Interviewer: An arginine on a helix of our target, a bacterial acylphosphatase, meets both the loops and the framework of a nanobody binder.

The target's sequence is: MVKKRMKIRIYGRVQGVSYRFEARTMARYLGVKGLVKNMADGSVYAEAEAGEKALGGFVSWCRKGPDFARVERVETEEMPVQGDDVFDIKL

The nanobody starts as: QVQLQESGGGLVQAGGSLRLSCTTSGFTFSLISIEWFRQAPGEEREFVGAIVIQRGRTYYADSVKGRFTISRDNAKNTFYLQMNSLKTEDTAVYYCAADDSRIGMGGEMDYWGQGTQVTVSS

Structure prediction before any mutation:
Amino acid sequence: MVKKRMKIRIYGRVQGVSYRFEARTMARYLGVKGLVKNMADGSVYAEAEAGEKALGGFVSWCRKGPDFARVERVETEEMPVQGDDVFDIKL
Amino acid sequence: QVQLQESGGGLVQAGGSLRLSCTTSGFTFSLISIEWFRQAPGEEREFVGAIVIQRGRTYYADSVKGRFTISRDNAKNTFYLQMNSLKTEDTAVYYCAADDSRIGMGGEMDYWGQGTQVTVSS
């Protein structure tokens, strides 16, 4: 399977709404590895590593987020694969 | 502290059904999700399904979708995994696990049960 890795930055009302926890649950569901963290500017930052189909599903979920989130903008950029074994919540 | 205890495992014929229970105790008000995993001998632990507690939204691995259902009984602090149309490939130790909003760091679930054996015979 050919893996890709994406940087993802999510803007809006996205902190304090369980975004990172649901992202980790979604990653487990899709088989996505990587990380997610809150950023000081109020955005959420994620990196997602998987095959193309799973990545598409994860990014699509990021555009919606948890029910209480209000996602205003999502930016994505491909980055080098790093071989993560888990999807981590980081500081 | 939160404790999780699985029960309801056992031996069942292929095509049969089994319901597992995950009883939660302790300080459970901050739990976000209950997730089910399974592990067959010599294999890595695999995701089975999850429930996001606040909204009741459920997710299932493709291998069990349409056959397994997660539900809850708030009065009993218990979550269920209903397993229908069981296959020999479903044989494993099943674990329930929970995320806690007070902890919530890293890649691992915050609390784990001890596991319950499910054996599906042909």
């Amino acid at each position: 399977m050919v893996k890709k890795r994406m940087k993802i930055r999510i803007y809006g009302r996205v902190q304090g709404v369980s975004y990172r926890f649901e992202a980790r649950t979604m990653a487990r569901y899709l088989g996505v590895k990587g990380l997610v963290k809150n950023m000081a500017d109020g955005s959420v930052y994620a990196e997602a590593e998987a095959g193309e189909k799973a990545l598409g599903g994860f990014v699509s979920w990021c555009r919606k987020g948890p029910d209480f989130a209000r996602v205003e903008r999502v930016e994505t950029e491909e980055m080098p694969v790093q071989g993560d074994d888990v999807f981590d919540i980081k500081l | 502290q939160v404790q999780l205890q699985e029960s309801g495992g056992g031996l069942v014929q292929a095509g049969g059904s089994l319901r597992l229970s995950c009883t939660t105790s302790g300080f459970t008000f901050s739990l976000i999700s209950i997730e089910w995993f399974r592990q067959a001998p010599g294999e890595e632990r695999e995701f089975v399904g999850a429930i996001v507690i606040q909204r009741g939204r459920t997710y299932y691995a493709d291998s069990v979708k349409g056959r397994f259902t997660i539900s809850r009984d708030n009065a009993k602090n218990t979550f269920y995994l209903q397993m229908n149309s069981l296959k020999t490939e479903d044989t494993a130790v099943y674990y329930c696990a929970a995320d806690d909003s007070r902890i919530g760091m890293g890649g691992e679930m915050d609390y784990w049960g001890q596991g319950t054996q499910v054996t599906v015979s042909s």

What surrounds that arginine?

Designer: It is Arg28, numbering sequentially along each chain, without an antibody scheme. The binder's Glu35 forms a salt bridge with it, while Phe47 and Met109 lie against it. All structures and outcomes here are computed, and no experiment supports them. Each candidate is compared with the parent, the best design so far.

Interviewer: What does Arg55→Lys do in the binder's CDR2?

Designer: It ranks about level, so the parent stays. Lysine still rests against the target's Asp67 and Phe68 but loses the salt bridge to Asp67, suggesting that bridge adds little.

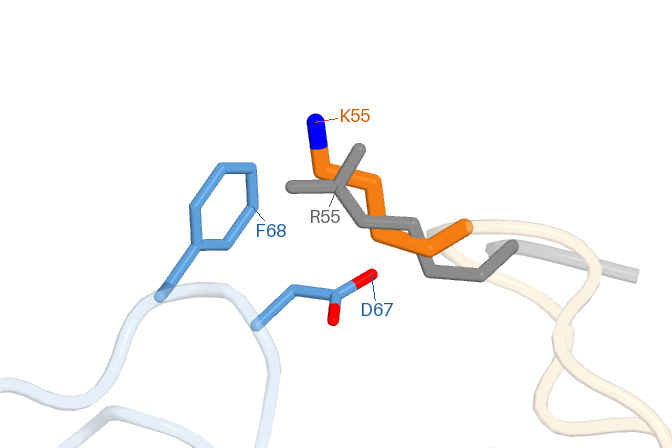
Arg55→Lys beside Asp67 and Phe68, with the old side chain gray, the new one orange and target residues blue. The close-ups each come from a single predicted structure, whose polar contacts are dashed; the description keeps to bonds found in a majority of the models.

Interviewer: And Gly106→Ser, in CDR3?

Designer: Predicted binding is far weaker. Glycine's backbone hydrogen-bonds to the target's Arg24 and the backbone of Ile89, whereas the serine variant has no reliable placement. That close approach may leave no room for a side chain.

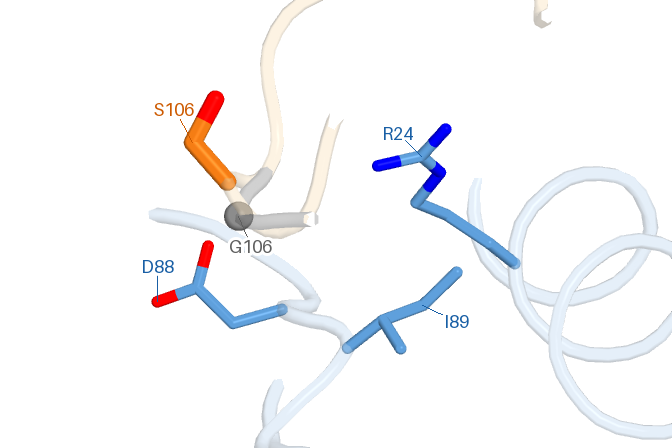
Gly106→Ser with target Arg24, Asp88 and Ile89.

Interviewer: How about its neighbour, Met105→Leu?

Designer: It is predicted to be harmless, but isn't kept. Methionine touches the target's Lys90 and Leu91; leucine touches Ile89 and Leu91, and the binder's Asp99 gains a salt bridge to Arg28. Either hydrophobic side chain seems adequate.

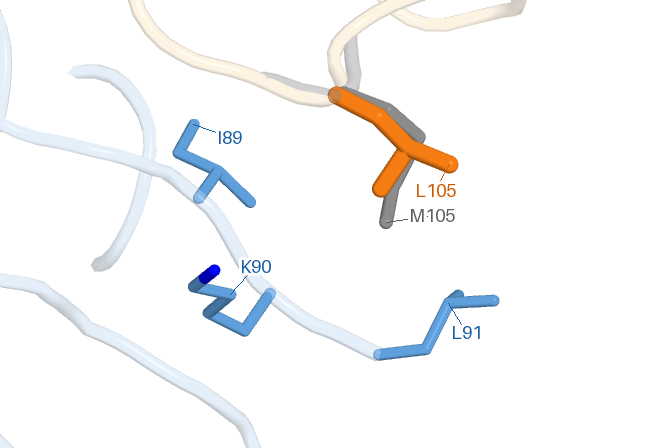
Met105→Leu with target Ile89, Lys90 and Leu91.

Interviewer: What happens with Tyr59→His in CDR2?

Designer: It ranks far lower. Tyrosine covers Thr25, Met26 and Tyr29 on the target helix, and with histidine the docking becomes uncertain. A smaller, more polar ring probably suits this largely hydrophobic patch poorly.

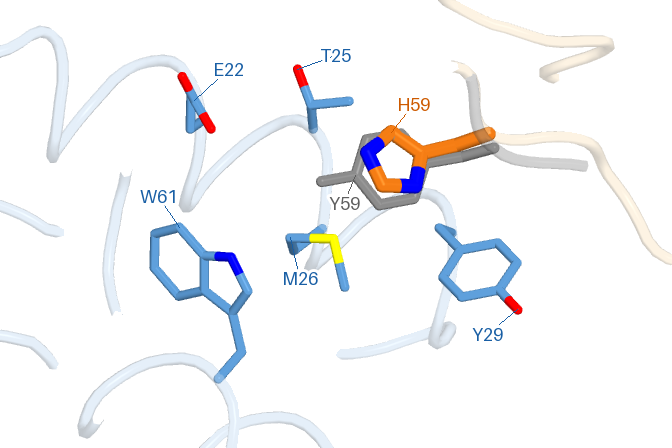
Tyr59→His with target residues including Thr25, Met26 and Tyr29.

Interviewer: How does Gly107→Ala fare in CDR3?

Designer: It comes out ahead and becomes the parent. The backbone hydrogen bonds to the target's Arg28 and Asp88 persist, and the added methyl meets Val86 and Asp88, plausibly filling a small gap. Elsewhere, binder Phe37 settles against Arg28, while binder Arg55 leaves Phe68.

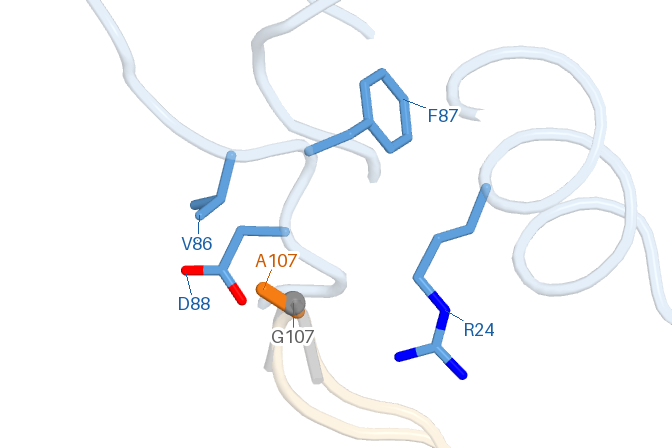
Gly107→Ala with target Arg24, Val86, Phe87 and Asp88.

Interviewer: What about Glu35→Leu in CDR1?

Designer: That is predicted to destabilize the complex severely. Glutamate hydrogen-bonds to the target's Thr25 and pairs with Arg28. Leucine can do neither, which may be why no convincing arrangement emerges.

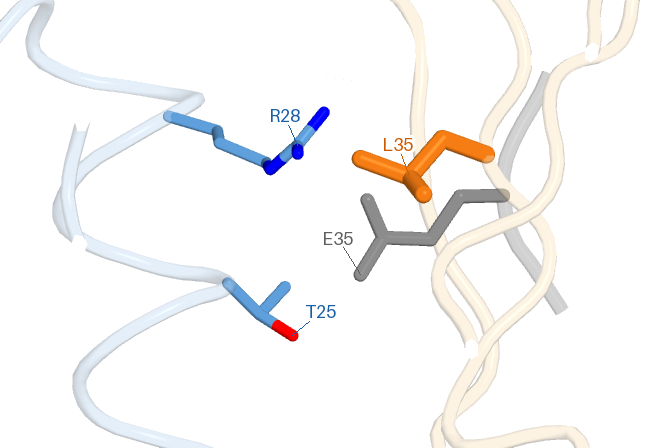
Glu35→Leu with target Thr25 and Arg28.

Interviewer: Back in CDR2, what of Arg55→Ser?

Designer: Predicted binding is stronger, and the swap is carried forward. Arginine lies against the target's Asp67 in a salt bridge, while serine only grazes it. Binder Glu35 gains packing against Thr25, but the contacts don't clearly explain the improvement.

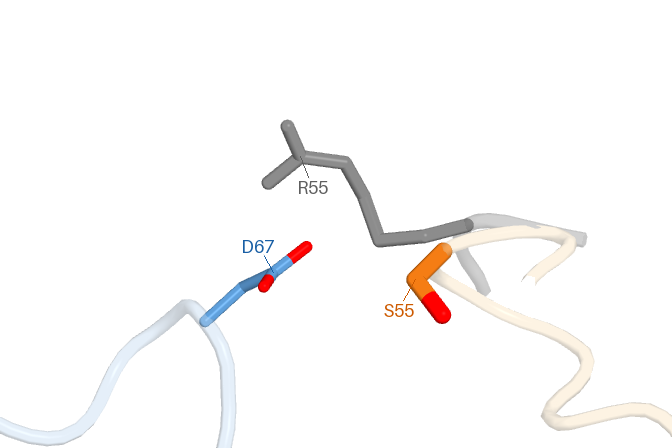
Arg55→Ser with target Asp67.

Interviewer: And Ile32→Pro in CDR1?

Designer: This candidate ranks higher and takes over as parent. Either residue sits against the target's Phe21, but the binder's Gln54 now hydrogen-bonds to the backbone of Asp67 and Phe68. Proline restricts its own backbone, so it may help position the neighbouring loop.

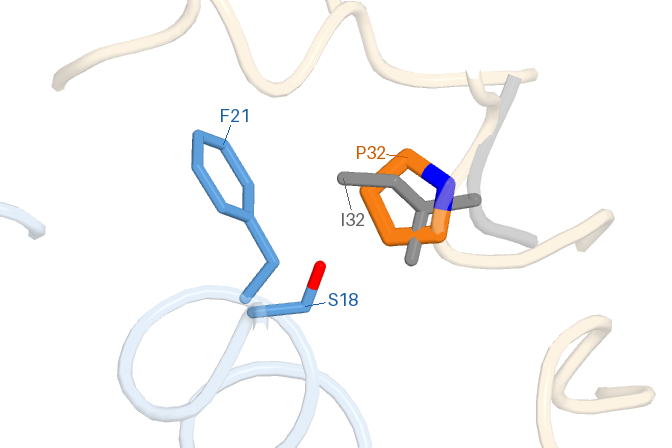
Ile32→Pro with target Ser18 and Phe21.

Interviewer: What does Tyr59→His do on this parent?

Designer: Again it comes out far behind in the prediction. Tyrosine here contacts the target's Met26 and Tyr29, and histidine leaves the binding geometry unresolved. The intervening swaps apparently don't relieve the need for the larger ring.

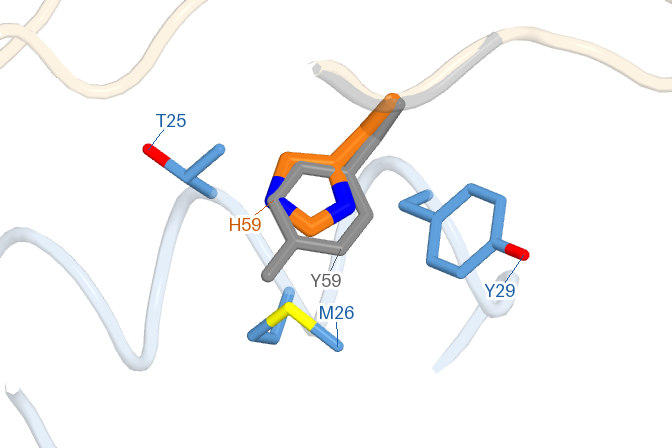
Tyr59→His laid onto the earlier design's pose, with target Thr25, Met26 and Tyr29.

Interviewer: How about Met109→Asp in CDR3?

Designer: It is predicted to be very harmful. Methionine lies along the target's Arg28, and the aspartate variant cannot be placed with confidence. An opposite charge looks attractive, but arginine also offers a packing surface, which short, charged aspartate probably covers badly.

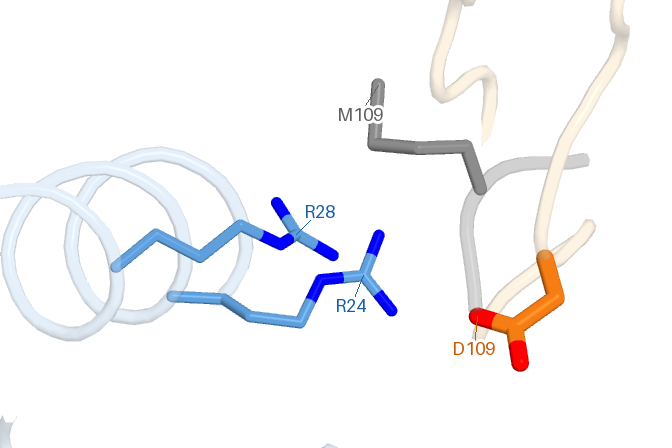
Met109→Asp laid onto the earlier design's pose, with target Arg24 and Arg28.

Interviewer: And Asp99→Glu, in the same loop?

Designer: Predicted binding is much weaker. Either acid touches the target's Phe21 and pairs with Arg24. However, binder Glu35 loses its packing against Thr25, and Gln54 its bonds to the target backbone. The extra methylene may preserve the salt bridge by nudging the rest of the binder aside.

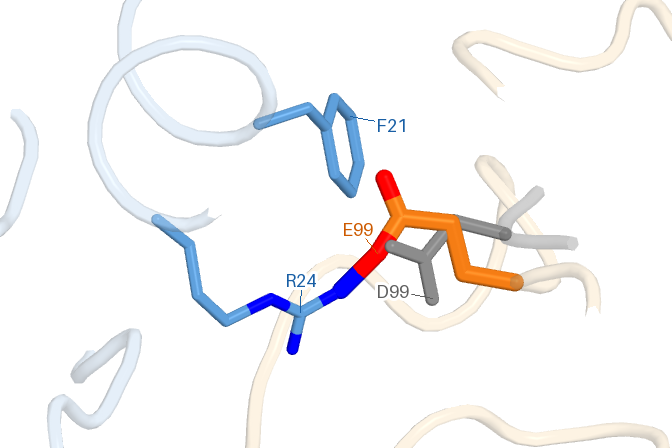
Asp99→Glu with target Phe21 and Arg24.

Interviewer: Where does Ser55→Asp land?

Designer: Far lower in the ranking. Serine brushes the target's Asp67, whereas aspartate makes no lasting contact and the binder sits differently. Repulsion between the acids is a plausible cause, since neutral and positive residues are tolerated here.

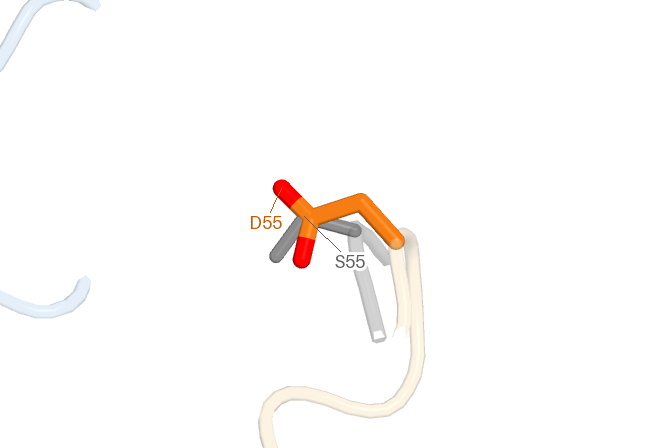
Ser55→Asp with the old binder laid onto the new pose and no target residue near enough to draw.

Interviewer: What comes of Glu35→Gln?

Designer: It is predicted to destabilize the complex greatly. Glutamate packs against and hydrogen-bonds to the target's Thr25 while pairing with Arg28; glutamine yields no trustworthy pose. It has a similar shape but, like leucine, no charge, so the charge probably matters.

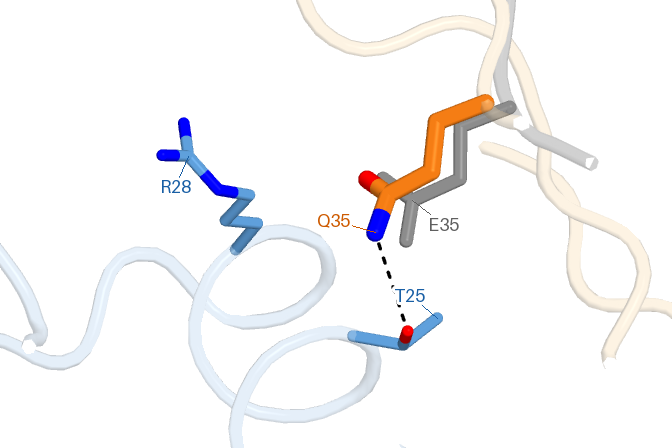
Glu35→Gln with target Thr25 and Arg28.

Interviewer: And Pro32→Val?

Designer: It ranks lower. Valine keeps the contact with the target's Phe21, but binder Gln54 loses its bond to the Asp67 backbone. Together with isoleucine, this suggests proline contributes loop shape beyond simple hydrophobic contact.

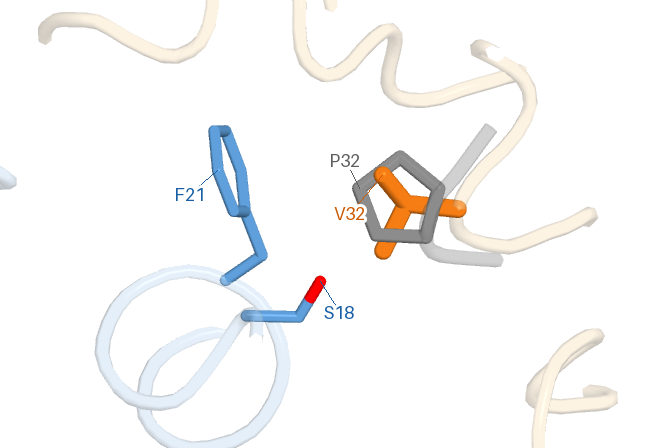
Pro32→Val with target Ser18 and Phe21.

Interviewer: Next door in CDR1, what about Ser33→Arg?

Designer: It falls far behind in the prediction. Serine only skims the target's Thr25, and arginine gives no dependable complex. A long, positive side chain may be crowded there, and repelled by the target's Arg24 and Arg28.

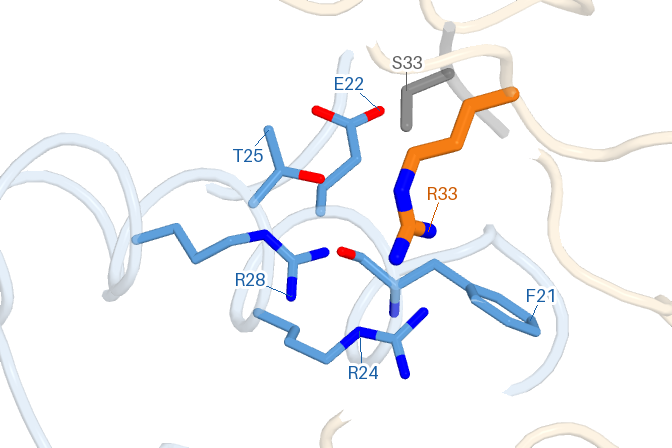
Ser33→Arg with target Phe21, Glu22, Arg24, Thr25 and Arg28.

Interviewer: How does Gly104→Leu do in CDR3?

Designer: Predicted binding is weaker. Glycine lightly touches the target's Phe21 and Ile89. Leucine presses against Phe21, and binder Ala107 regains packing with Asp88, but Gln54 loses its bond to the target's Asp67 backbone. The added bulk may shift the overall fit.

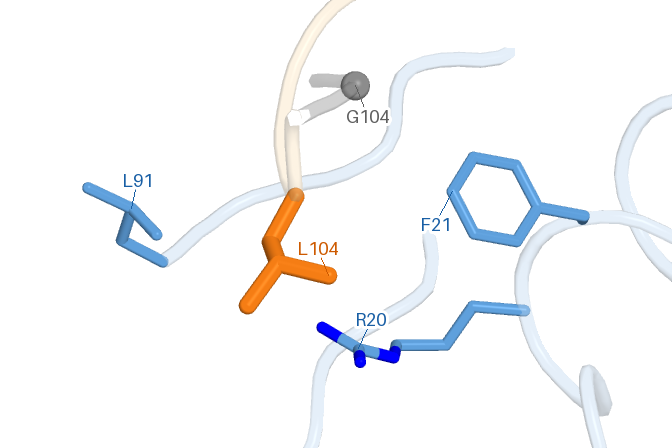
Gly104→Leu with target Arg20, Phe21 and Leu91.

Interviewer: What about Ala107→Met?

Designer: It ranks much lower. Methionine retains alanine's backbone bonds to the target's Arg28 and Asp88 and its contact with Val86, so the contacts don't explain the drop. Perhaps the space suits a methyl and little more.

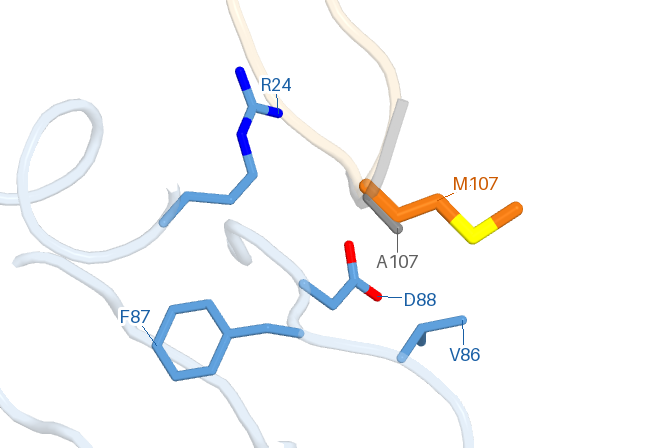
Ala107→Met with target Arg24, Val86, Phe87 and Asp88.

Interviewer: And Ser33→Gln?

Designer: It is predicted to be strongly harmful. Where serine hardly reaches the target's Thr25, glutamine hydrogen-bonds to it and to the Phe21 backbone, and leans on Phe21. Binder Arg57 gains a salt bridge to Glu22, and binder Lys65 a hydrogen bond to Tyr29. Yet Gln54 loses its bonds to the target's Asp67 and Phe68. As with arginine, a larger residue seems to disturb the binder's seating.

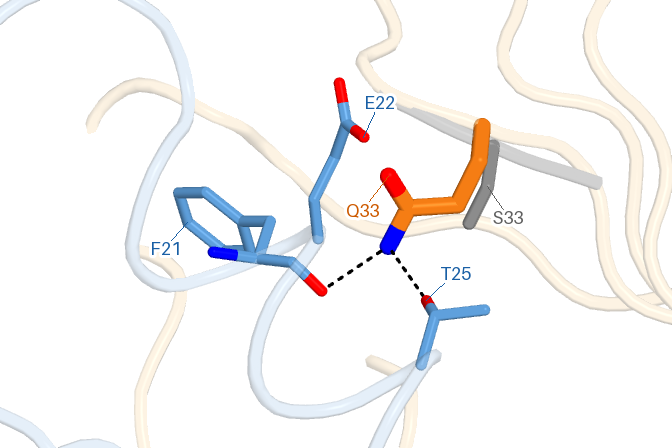
Ser33→Gln with target Phe21, Glu22 and Thr25.

Interviewer: Which design is best overall?

Designer: The one combining Ile32→Pro, Arg55→Ser and Gly107→Ala. It ranks far higher than the start, with a confidently predicted interface.

Its sequence is: QVQLQESGGGLVQAGGSLRLSCTTSGFTFSLPSIEWFRQAPGEEREFVGAIVIQSGRTYYADSVKGRFTISRDNAKNTFYLQMNSLKTEDTAVYYCAADDSRIGMGAEMDYWGQGTQVTVSS

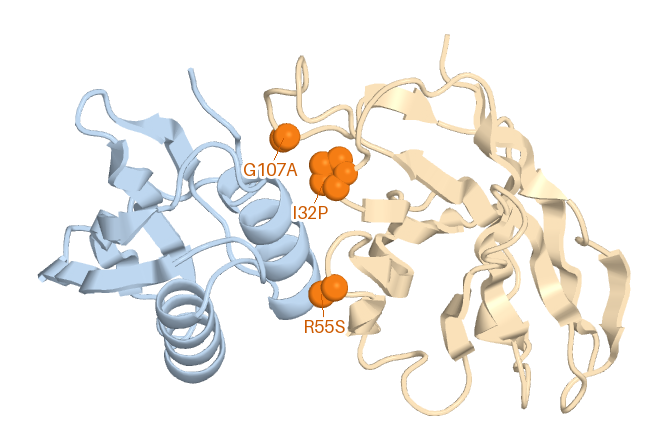
The final complex, with the target pale blue, the binder pale orange and side chains that differ from the start as orange spheres.

Interviewer: So what does this target want from a binder?

Designer: The predictions favor acids facing its arginines: Glu35 for Arg28, and the shorter Asp99 for Arg24. Around them they favor hydrophobic packing, with binder Tyr59 over Met26 and Tyr29, Met109 and the framework phenylalanines against Arg28, and methionine or leucine at 105 beside the target's Leu91. CDR3 bonds through its backbone and does best with glycine at 104 and 106 and alanine at 107. Proline at 32 and serine at 33 and 55 are preferred, with Gln54 reaching the target backbone at Asp67 and Phe68.

The predictions argue against neutralizing 35, lengthening 99, histidine at 59, aspartate at 55 or 109, and enlarging the small residues at 33, 104, 106 and 107, even where that adds contacts.